The target was the large ribosomal subunit protein uL5 from a Planctomycetota bacterium.

Target sequence: MTTATLQKSIKELYNEQLPEVLKKHGITNKLAGPRIEKICLSMGVGRAIADGQILNVVSEHLTLLAGQKAAVTKAKKAVANFRSRIGVKIGARVTLRGERMWSFLDRLIHLAIPRIKDFRGVSPKGFDAQGNYNLGLREQALFHEIQLEKLEHNQGLNITVVIANSNEAISFDLLKALHMPFRDTAAAK

Starting nanobody, numbered sequentially along the chain: QVQLAETGGGLVQPGGARTLSCAASESLSDINTMGWYRQAPGKPRELVAEIVGRGFPNYGDSLKGRFTISRDNAANTVNLQMNNLAPEDTALYYCNAKVYRSDLRILYWGQGTQVTVSS

Folding the sequences together gives this model.
């Protein structure tokens, strides 16, 4: 009656759906078409709380999400109103490529997004002119890798999906073909 | 293990309407995404509509707002309202549930229910 299979990975779905996206946009040369190149993750801490212990926790959480060690980010300019100085550690970042990129995208679309409280769809306006997509999540605890009780402060997670050889329209269609749940004012419920 | 039961298929005239229903054997709160795919003869299976999480609908590109998916928590069902049906909508419609438990991403499929739009 009901059958069960393992879900196609986002990478497999991408490979299946890319030809239809190319056809829709009149792209005949596959090498000139869009390609998901990398995913950049970053987490910042508030300047008033950017001390070594909190930063280590943020860096550790980002490393767990990525499956590779995150790089600490540092302030490039002194900030008025704070005791921060040039070179003060203010967050962490990591760039995912290859299989780690695809694994993260799988977890983002299928695990994390469905768990967002009061989810209303991801913004279709998060694209830049080059077709890269930026998404902010308020809670990194949406991913199973992070223990809910370990962090006193929720830190925002910025996610940038870098798509080469693309533009806003092409990247939107590509991510929608991967079941990214974009909101639309007419479809919002 | 999730069991899915589809109802509501059948023959319909062009311009007509039909509601498909899918009942799940487990609470919808334990299912990450649930919805409908369809497969016309000679074509690949395609997404029609799905409910992401607790209620956000995500629609396939080809539907242009003619179809509406909704979740009925009391009946433990996901319903697809199809309006202004055309012969191109003739297909086998499958209920689908995506379950993400531990390291497993399991995709459950119903038997499918046929919708035929005849001229």
């Amino acid at each position: 009656m009901t059958t069960a299979t393992l879900q196609k990975s986002i990478k497999e779905l991408y490979n299946e759906q890319l030809p239809e996206v190319l056809k829709k946009h009149g792209i005949t040369n596959k090498l000139a078409g869009p390609r998901i190149e990398k995913i950049c993750l970053s987490m910042g801490v508030g300047r008033a709380i950017a001390d070594g212990q909190i930063l280590n926790v943020v860096s550790e959480h980002l490393t767990l999400l990525a499956g590779q060690k995150a790089a600490v980010t540092k302030a490039k300019k002194a900030v008025a109103n704070f005791r921060s100085r040039i070179g003060v550690k203010i967050g962490a970042r990591v760039t995912l490529r290859g299989e780690r990129m695809w694994s993260f995208l799988d977890r983002l679309i299928h695990l994390a997004i469905p768990r967002i409280k009061d989810f209303r769809g991801v913004s279709p306006k998060g694209f830049d002119a080059q077709g890269n997509y930026n998404l902010g999540l308020r809670e990194q605890a949406l991913f199973h890798e992070i223990q809910l009780e370990k962090l006193e402060h929720n830190q925002g997670l910025n996610i940038t999906v870098v798509i080469a050889n693309s533009n806003e329209a092409i990247s939107f269609d590509l991510l929608k073909a991967l079941h990214m749940p974009f909101r639309d004012t007419a479809a919002a419920k | 293990q999730v069991q899915l039961a589809e109802t509501g298929g059948g023959l319909v005239q062009p311009g007509g309407a039909r509601t498909l229903s899918c009942a799940a054997s487990e609470s919808l709160s334990d299912i990450n995404t649930m919805g409908w795919y369809r497969q016309a003869p000679g074509k690949p299976r395609e997404l029609v509509a799905e409910i992401v999480g607790r209620g956000f609908p995500n629609y396939g590109d080809s539907l242009k707002g003619r179809f509406t998916i909704s979740r009925d928590n009391a009946a433990n069902t996901v319903n697809l309202q199809m309006n202004n049906l055309a012969p191109e909508d003739t297909a086998l419609y499958y209920c689908n549930a995506k379950v993400y438990r531990s390291d497993l991403r399991i995709l459950y499929w119903g038997q499918g229910t046929q919708v035929t739009v005849s001229s």

All structures and binding effects described here came from computation, not measurement.

The first variant combined E50G and Y59K in CDR2 with R105Y in CDR3. E50 had grazed target H179, Y59 had made a backbone hydrogen bond to target K176, and R105 had paired backbones with target Q7 while forming a salt bridge to target D106. What these replacements did to predicted binding was weaken it greatly, so the starting nanobody remained the working design. No reliable binding pose emerged. Losing the salt bridge may have contributed, but the effects could not be separated.

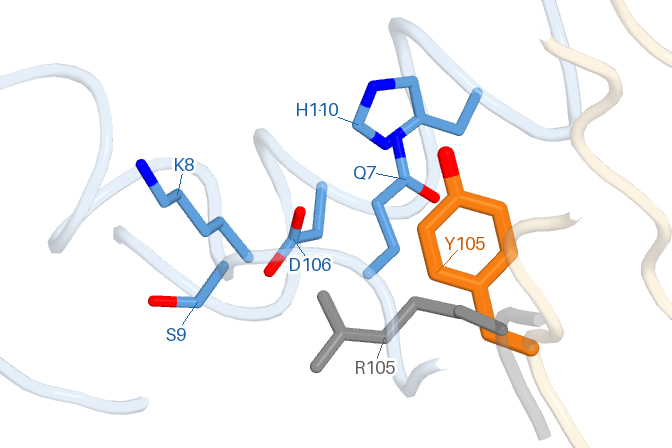
R105Y overlaid on the earlier pose near target Q7, D106 and H110, with the old side chain gray, the new one orange and target residues blue. These views use one predicted model apiece and draw its polar contacts as dashes; the text counts only contacts that most of the models share.

The next variant carried S29F in CDR1, G55F in CDR2 and L107Q in CDR3. S29 and G55 had no stable contacts, whereas L107 paired backbones with target T5 and lay against target Q7. Computationally, this binder bound favorably compared with the working design, and all three replacements were carried forward. Q107 kept the old contacts and added a hydrogen bond to T5, F55 brushed target F119, and F29 remained out of contact. Binder K98 and R105 also gained packing against Q7. Glutamine plausibly suited these polar neighbors, although its contribution was not isolated.

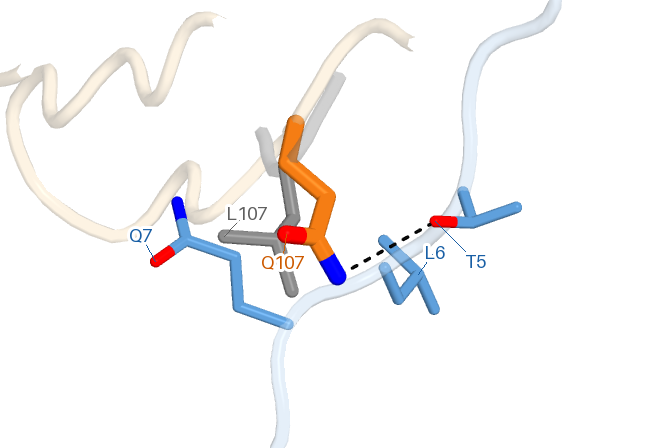
L107Q beside target T5, L6 and Q7.

R105A shortened the arginine that lay against target Q7 and formed the salt bridge with target D106. The computed verdict was much worse, and arginine was retained. The complex could no longer be placed with confidence. Alanine can still make backbone hydrogen bonds, so the result suggested that the reach and positive charge of the side chain mattered.

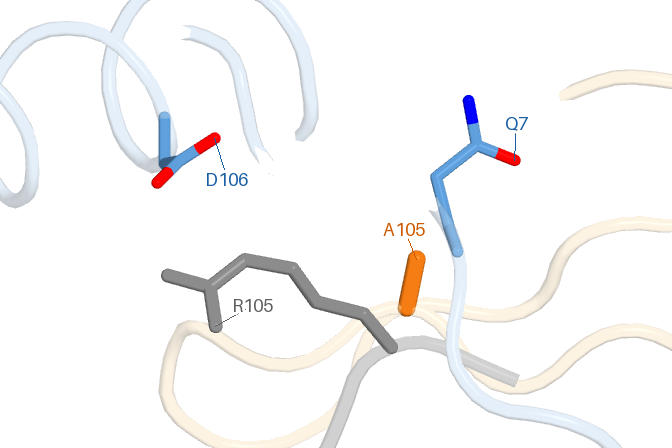
R105A with target Q7 and D106.

Y100F removed the hydroxyl from a CDR3 tyrosine that hydrogen-bonded to target Q7 and H110 and rested against both, as well as target L111. The replacement seemed to leave predicted affinity intact, and the working design kept tyrosine. Phenylalanine lost the hydrogen bonds but preserved the packing, implying that the ring supplied most of this position's value.

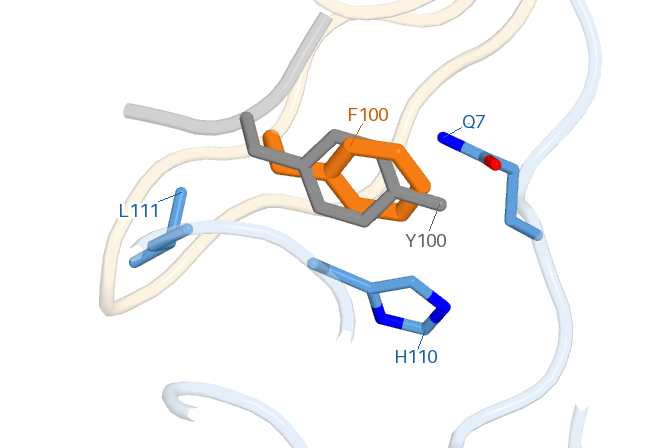
Y100F with target Q7, H110 and L111.

Y100R, S102N and Y108R were then introduced together in CDR3. Besides the Y100 contacts just described, S102 had lightly touched target H144, and Y108 had covered target T2 and A4. Their joint effect was to weaken modelled binding severely, and none was kept. No dependable pose was found. Exchanging two packed rings for flexible, charged side chains was a plausible cause, though no single replacement could be blamed.

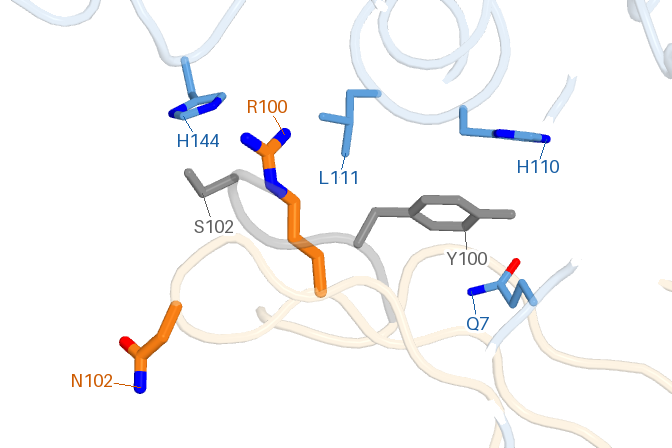
Y100R and S102N overlaid on the earlier pose, with target Q7, H110, L111 and H144.

F56D altered a CDR2 phenylalanine nestled among target F119, R120, G121, P181 and F182. Computationally, the variant compared very unfavorably with the working design and was discarded. Its position on the target was uncertain. Despite the nearby arginine, this patch is largely nonpolar, and aspartate probably both left it unfilled and was costly to strip of water.

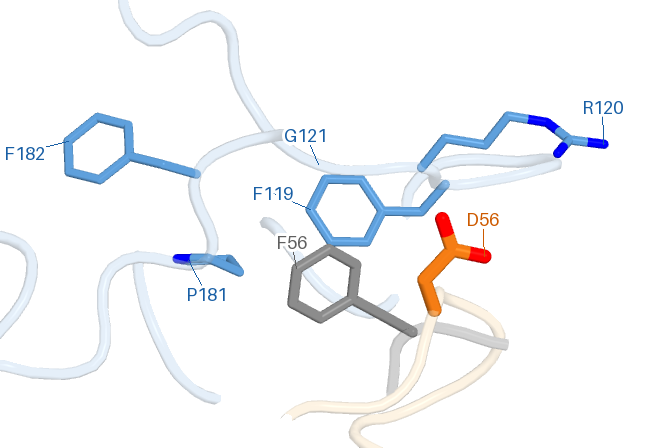
F56D overlaid on the earlier pose, with target F119, R120, G121, P181 and F182.

N58R changed a CDR2 residue that had no persistent target contact in the working design. The prediction came out better, and R58 was adopted. The arginine formed a hydrogen bond to the backbone of target H179, suggesting that its longer side chain spanned a gap that asparagine could not.

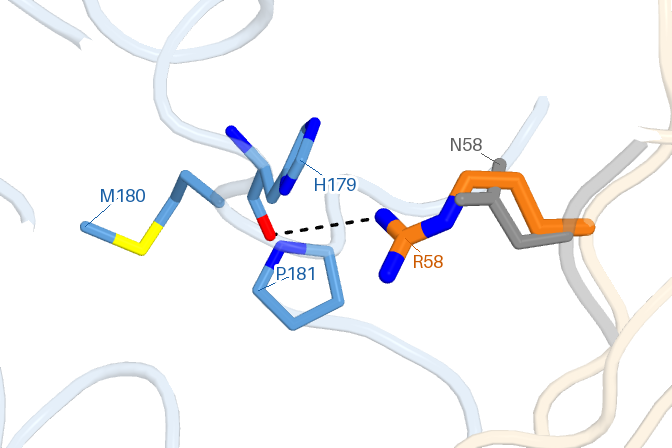
N58R near target H179, M180 and P181.

I106D replaced a CDR3 isoleucine in light contact with target A4, T5 and L6. It appeared to diminish predicted affinity sharply, so isoleucine stayed. No trustworthy pose was obtained. A charge may have been poorly tolerated beside these uncharged residues, where the neighboring binder backbone paired with the target's N-terminal strand.

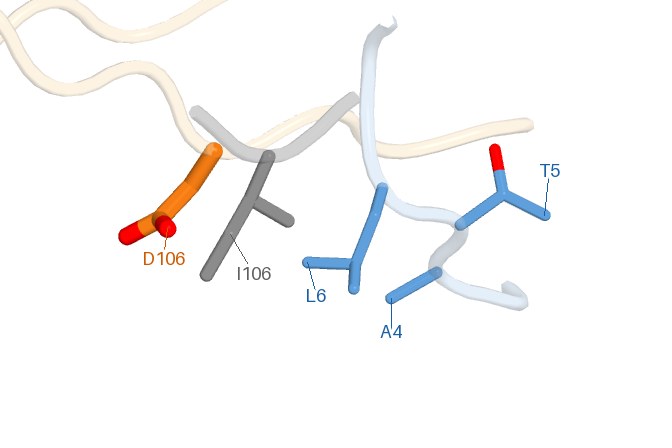
I106D overlaid on the earlier pose, with target A4, T5 and L6.

L104M concerned a CDR3 leucine that made no lasting contact with the target. What it did to computed binding was strengthen it, and methionine entered the working design. M104 just reached target L6. Elsewhere, binder N32, Y100 and R105 gained packing against target P114, R107 and H110, respectively, while Y100 lost its contacts with Q7 and R105 its packing against D106. The flexible methionine may have let the loop settle differently, since its own contact seemed too slight to explain the gain.

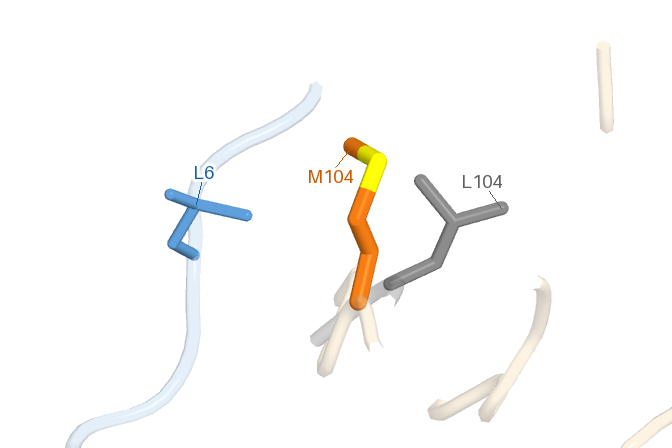
L104M beside target L6.

I106V trimmed one carbon from the isoleucine, which by then skimmed target A4, T5, L6 and Q7. In the model, this binder bound unfavorably compared with the working design, and it was set aside. Valine still grazed A4, T5 and L6 but no longer Q7. Together with the aspartate result, this suggested that the position needed sufficient size as well as nonpolar character.

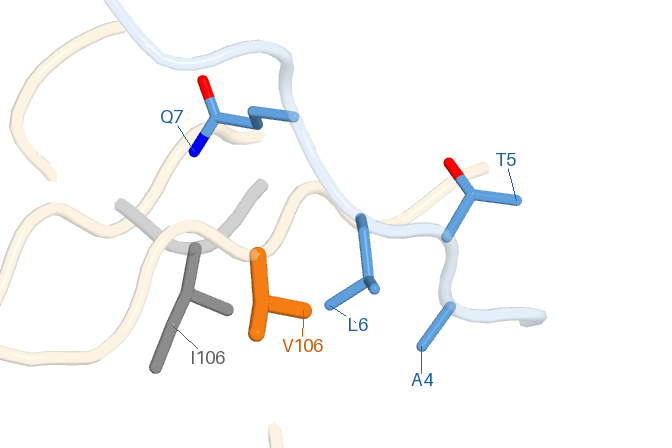
I106V with target A4, T5, L6 and Q7.

V52L enlarged a CDR2 valine seated against target P114. The computed call was far worse, and valine was kept. Leucine retained the P114 contact and additionally reached target F119 and P181, so more contact did not mean a better design. Because binder F56 already lay against those residues, crowding was a possible explanation.

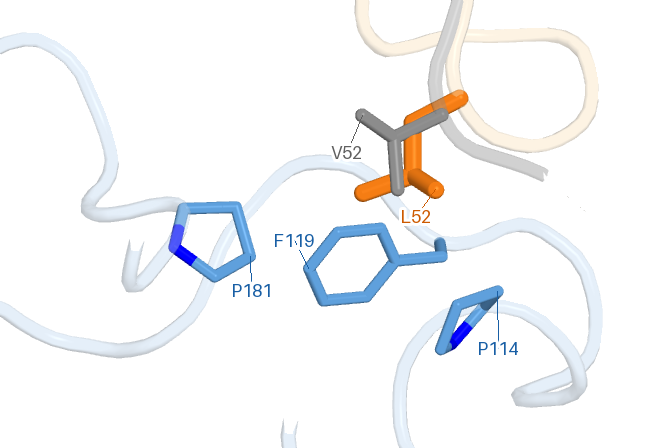
V52L with target P114, F119 and P181.

P57L replaced a CDR2 proline with no consistent target contact. It seemed to enhance predicted affinity and was carried forward. Leucine made no steady contact either, and binder N32 lost its hydrogen bond to the backbone of target H110. The contacts did not explain the gain, although removing proline's backbone constraint might have helped neighboring F56 to settle.

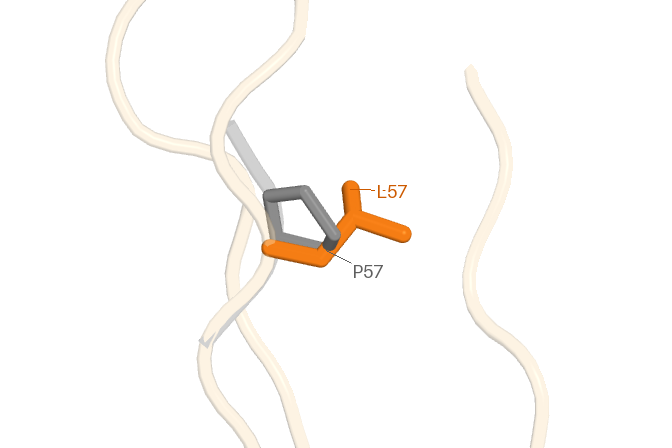
P57L, with no target residue close enough to be drawn.

M104G removed the side chain that brushed target L6. Its effect on modelled binding was to weaken it greatly, so methionine remained. The variant had no well-defined pose. Since leucine had supported binding without steady contact, glycine may have done its damage by making CDR3 too flexible.

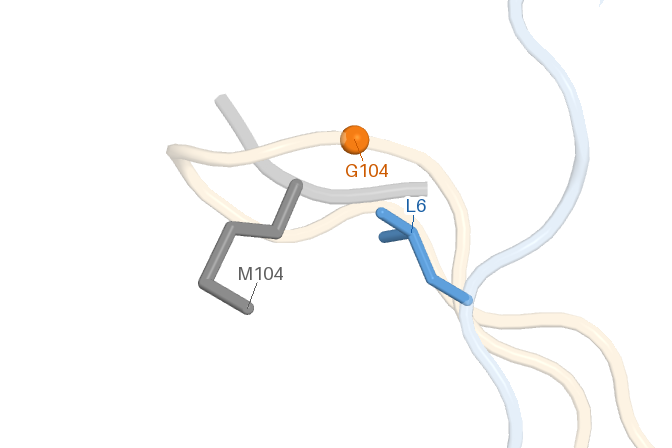
M104G beside target L6.

R58Y, Y100H and Q107W were tested together. R58 now only skirted target H179, M180 and P181; Y100 lay against target D106, R107, H110 and L111; and binder Q107 hydrogen-bonded to target T5 and rested against T5 and Q7. Computationally, the variant bound much less favorably than the working design and was dropped. It could not be positioned reliably. Histidine's smaller, more polar ring or tryptophan's bulk beside the paired strand might have been responsible, but a role for R58Y could not be excluded.

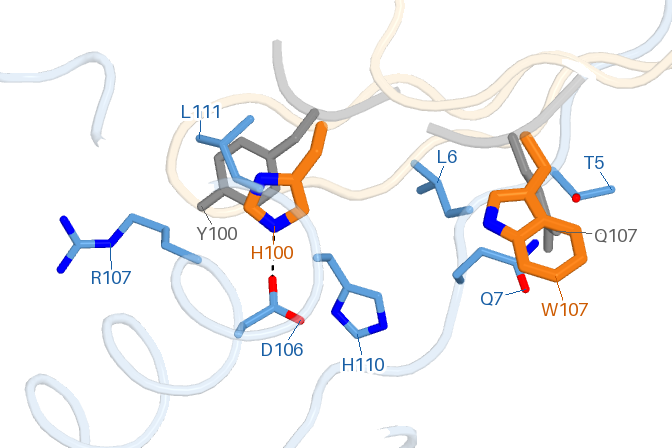
Q107W and Y100H with target T5, L6, Q7, D106, R107, H110 and L111.

Another variant combined F55Y, F56L and I106L. F55 had come to rest against target D118 and R120, F56 occupied its patch between target F119 and P181, and I106 made a backbone hydrogen bond to target Q7. The predicted outcome was far worse, and the working design stood. Y55 only grazed D118 and F119, and L56 kept F119 and P181 but lost R120, G121 and F182. L106 preserved its backbone bond, although binder N32, Y100 and R105 each lost some contact. Reduced aromatic packing in CDR2 was a likely cause.

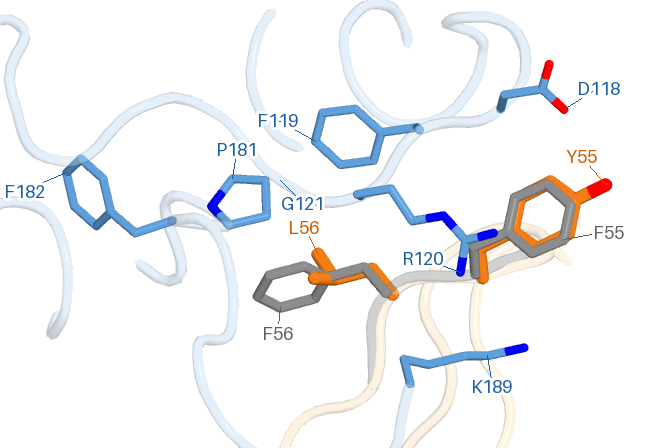
F56L and F55Y with target D118, F119, R120, G121, P181 and F182.

I106L was then made alone, at the residue whose backbone bonded to target Q7. It appeared to leave computed affinity essentially unchanged, and isoleucine was retained. The backbone bond survived, while binder Y100 lost packing against target D106 and binder R105 against target K8. A nonpolar side chain of equal size evidently sufficed, which pointed to F55Y, F56L or both as the source of the preceding loss.

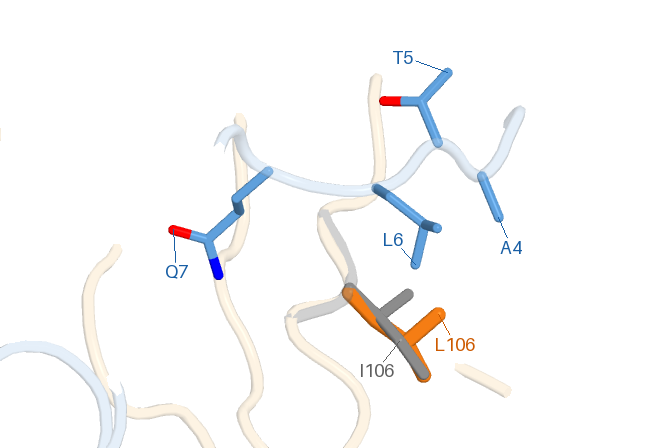
I106L with target A4, T5, L6 and Q7.

K98Y replaced a CDR3 lysine lying against target Q7. What it did to predicted binding was weaken it markedly, and lysine was kept. Tyrosine still contacted Q7, and binder N32, Y100 and M104 gained contacts with target H110, D106 and L6, respectively. However, binder R105 lost a hydrogen bond to the Q7 backbone and its packing against target K8 and S9. The rigid ring may have disturbed this important arginine.

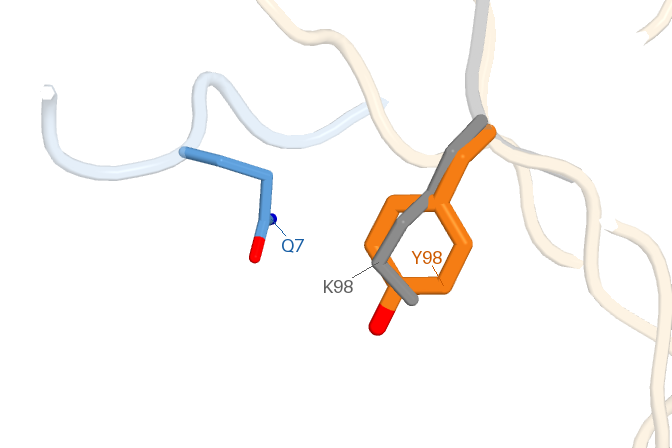
K98Y beside target Q7.

The best design overall carried S29F, G55F, P57L, N58R, L104M and L107Q. It was predicted to bind far better than the starting nanobody, with a confidently modelled interface.

Final sequence: QVQLAETGGGLVQPGGARTLSCAASESLFDINTMGWYRQAPGKPRELVAEIVGRFFLRYGDSLKGRFTISRDNAANTVNLQMNNLAPEDTALYYCNAKVYRSDMRIQYWGQGTQVTVSS

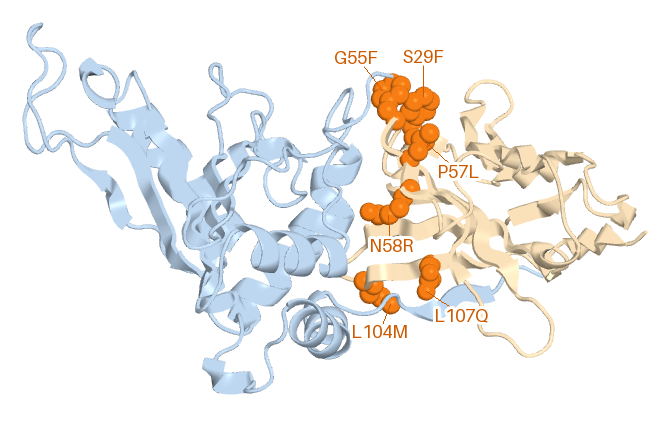
The final complex, with the target pale blue, the binder pale orange and side chains that differ from the start shown as orange spheres.

The predictions favored a binder that engaged the target's N-terminal strand and the adjoining helices and loops together. Along the strand, binder R105, Q107 and W109 paired backbones with target Q7, T5 and T3, while binder Q3, L4, Y108 and Q111 met the target's first residues. This region favored arginine at binder position 105 to pair with target D106, isoleucine or leucine at 106, methionine at 104, and lysine over tyrosine at 98. Glutamine at 107 added a hydrogen bond to T5, though it was adopted only in combination. Against target H110 and L111, binder position 100 was served equally by tyrosine and phenylalanine.

In CDR2, the predictions favored a compact valine at 52 against target P114 and phenylalanine at 56 on the patch around target F119 and P181, with F55 packed alongside. Arginine at 58 and leucine at 57 also helped, despite little or no direct contact in the final model. The changes to avoid were negative charge at binder positions 56 and 106, shortened side chains at 104, 105 and 106, and added bulk at 52 and 98, even where that bulk created new contacts.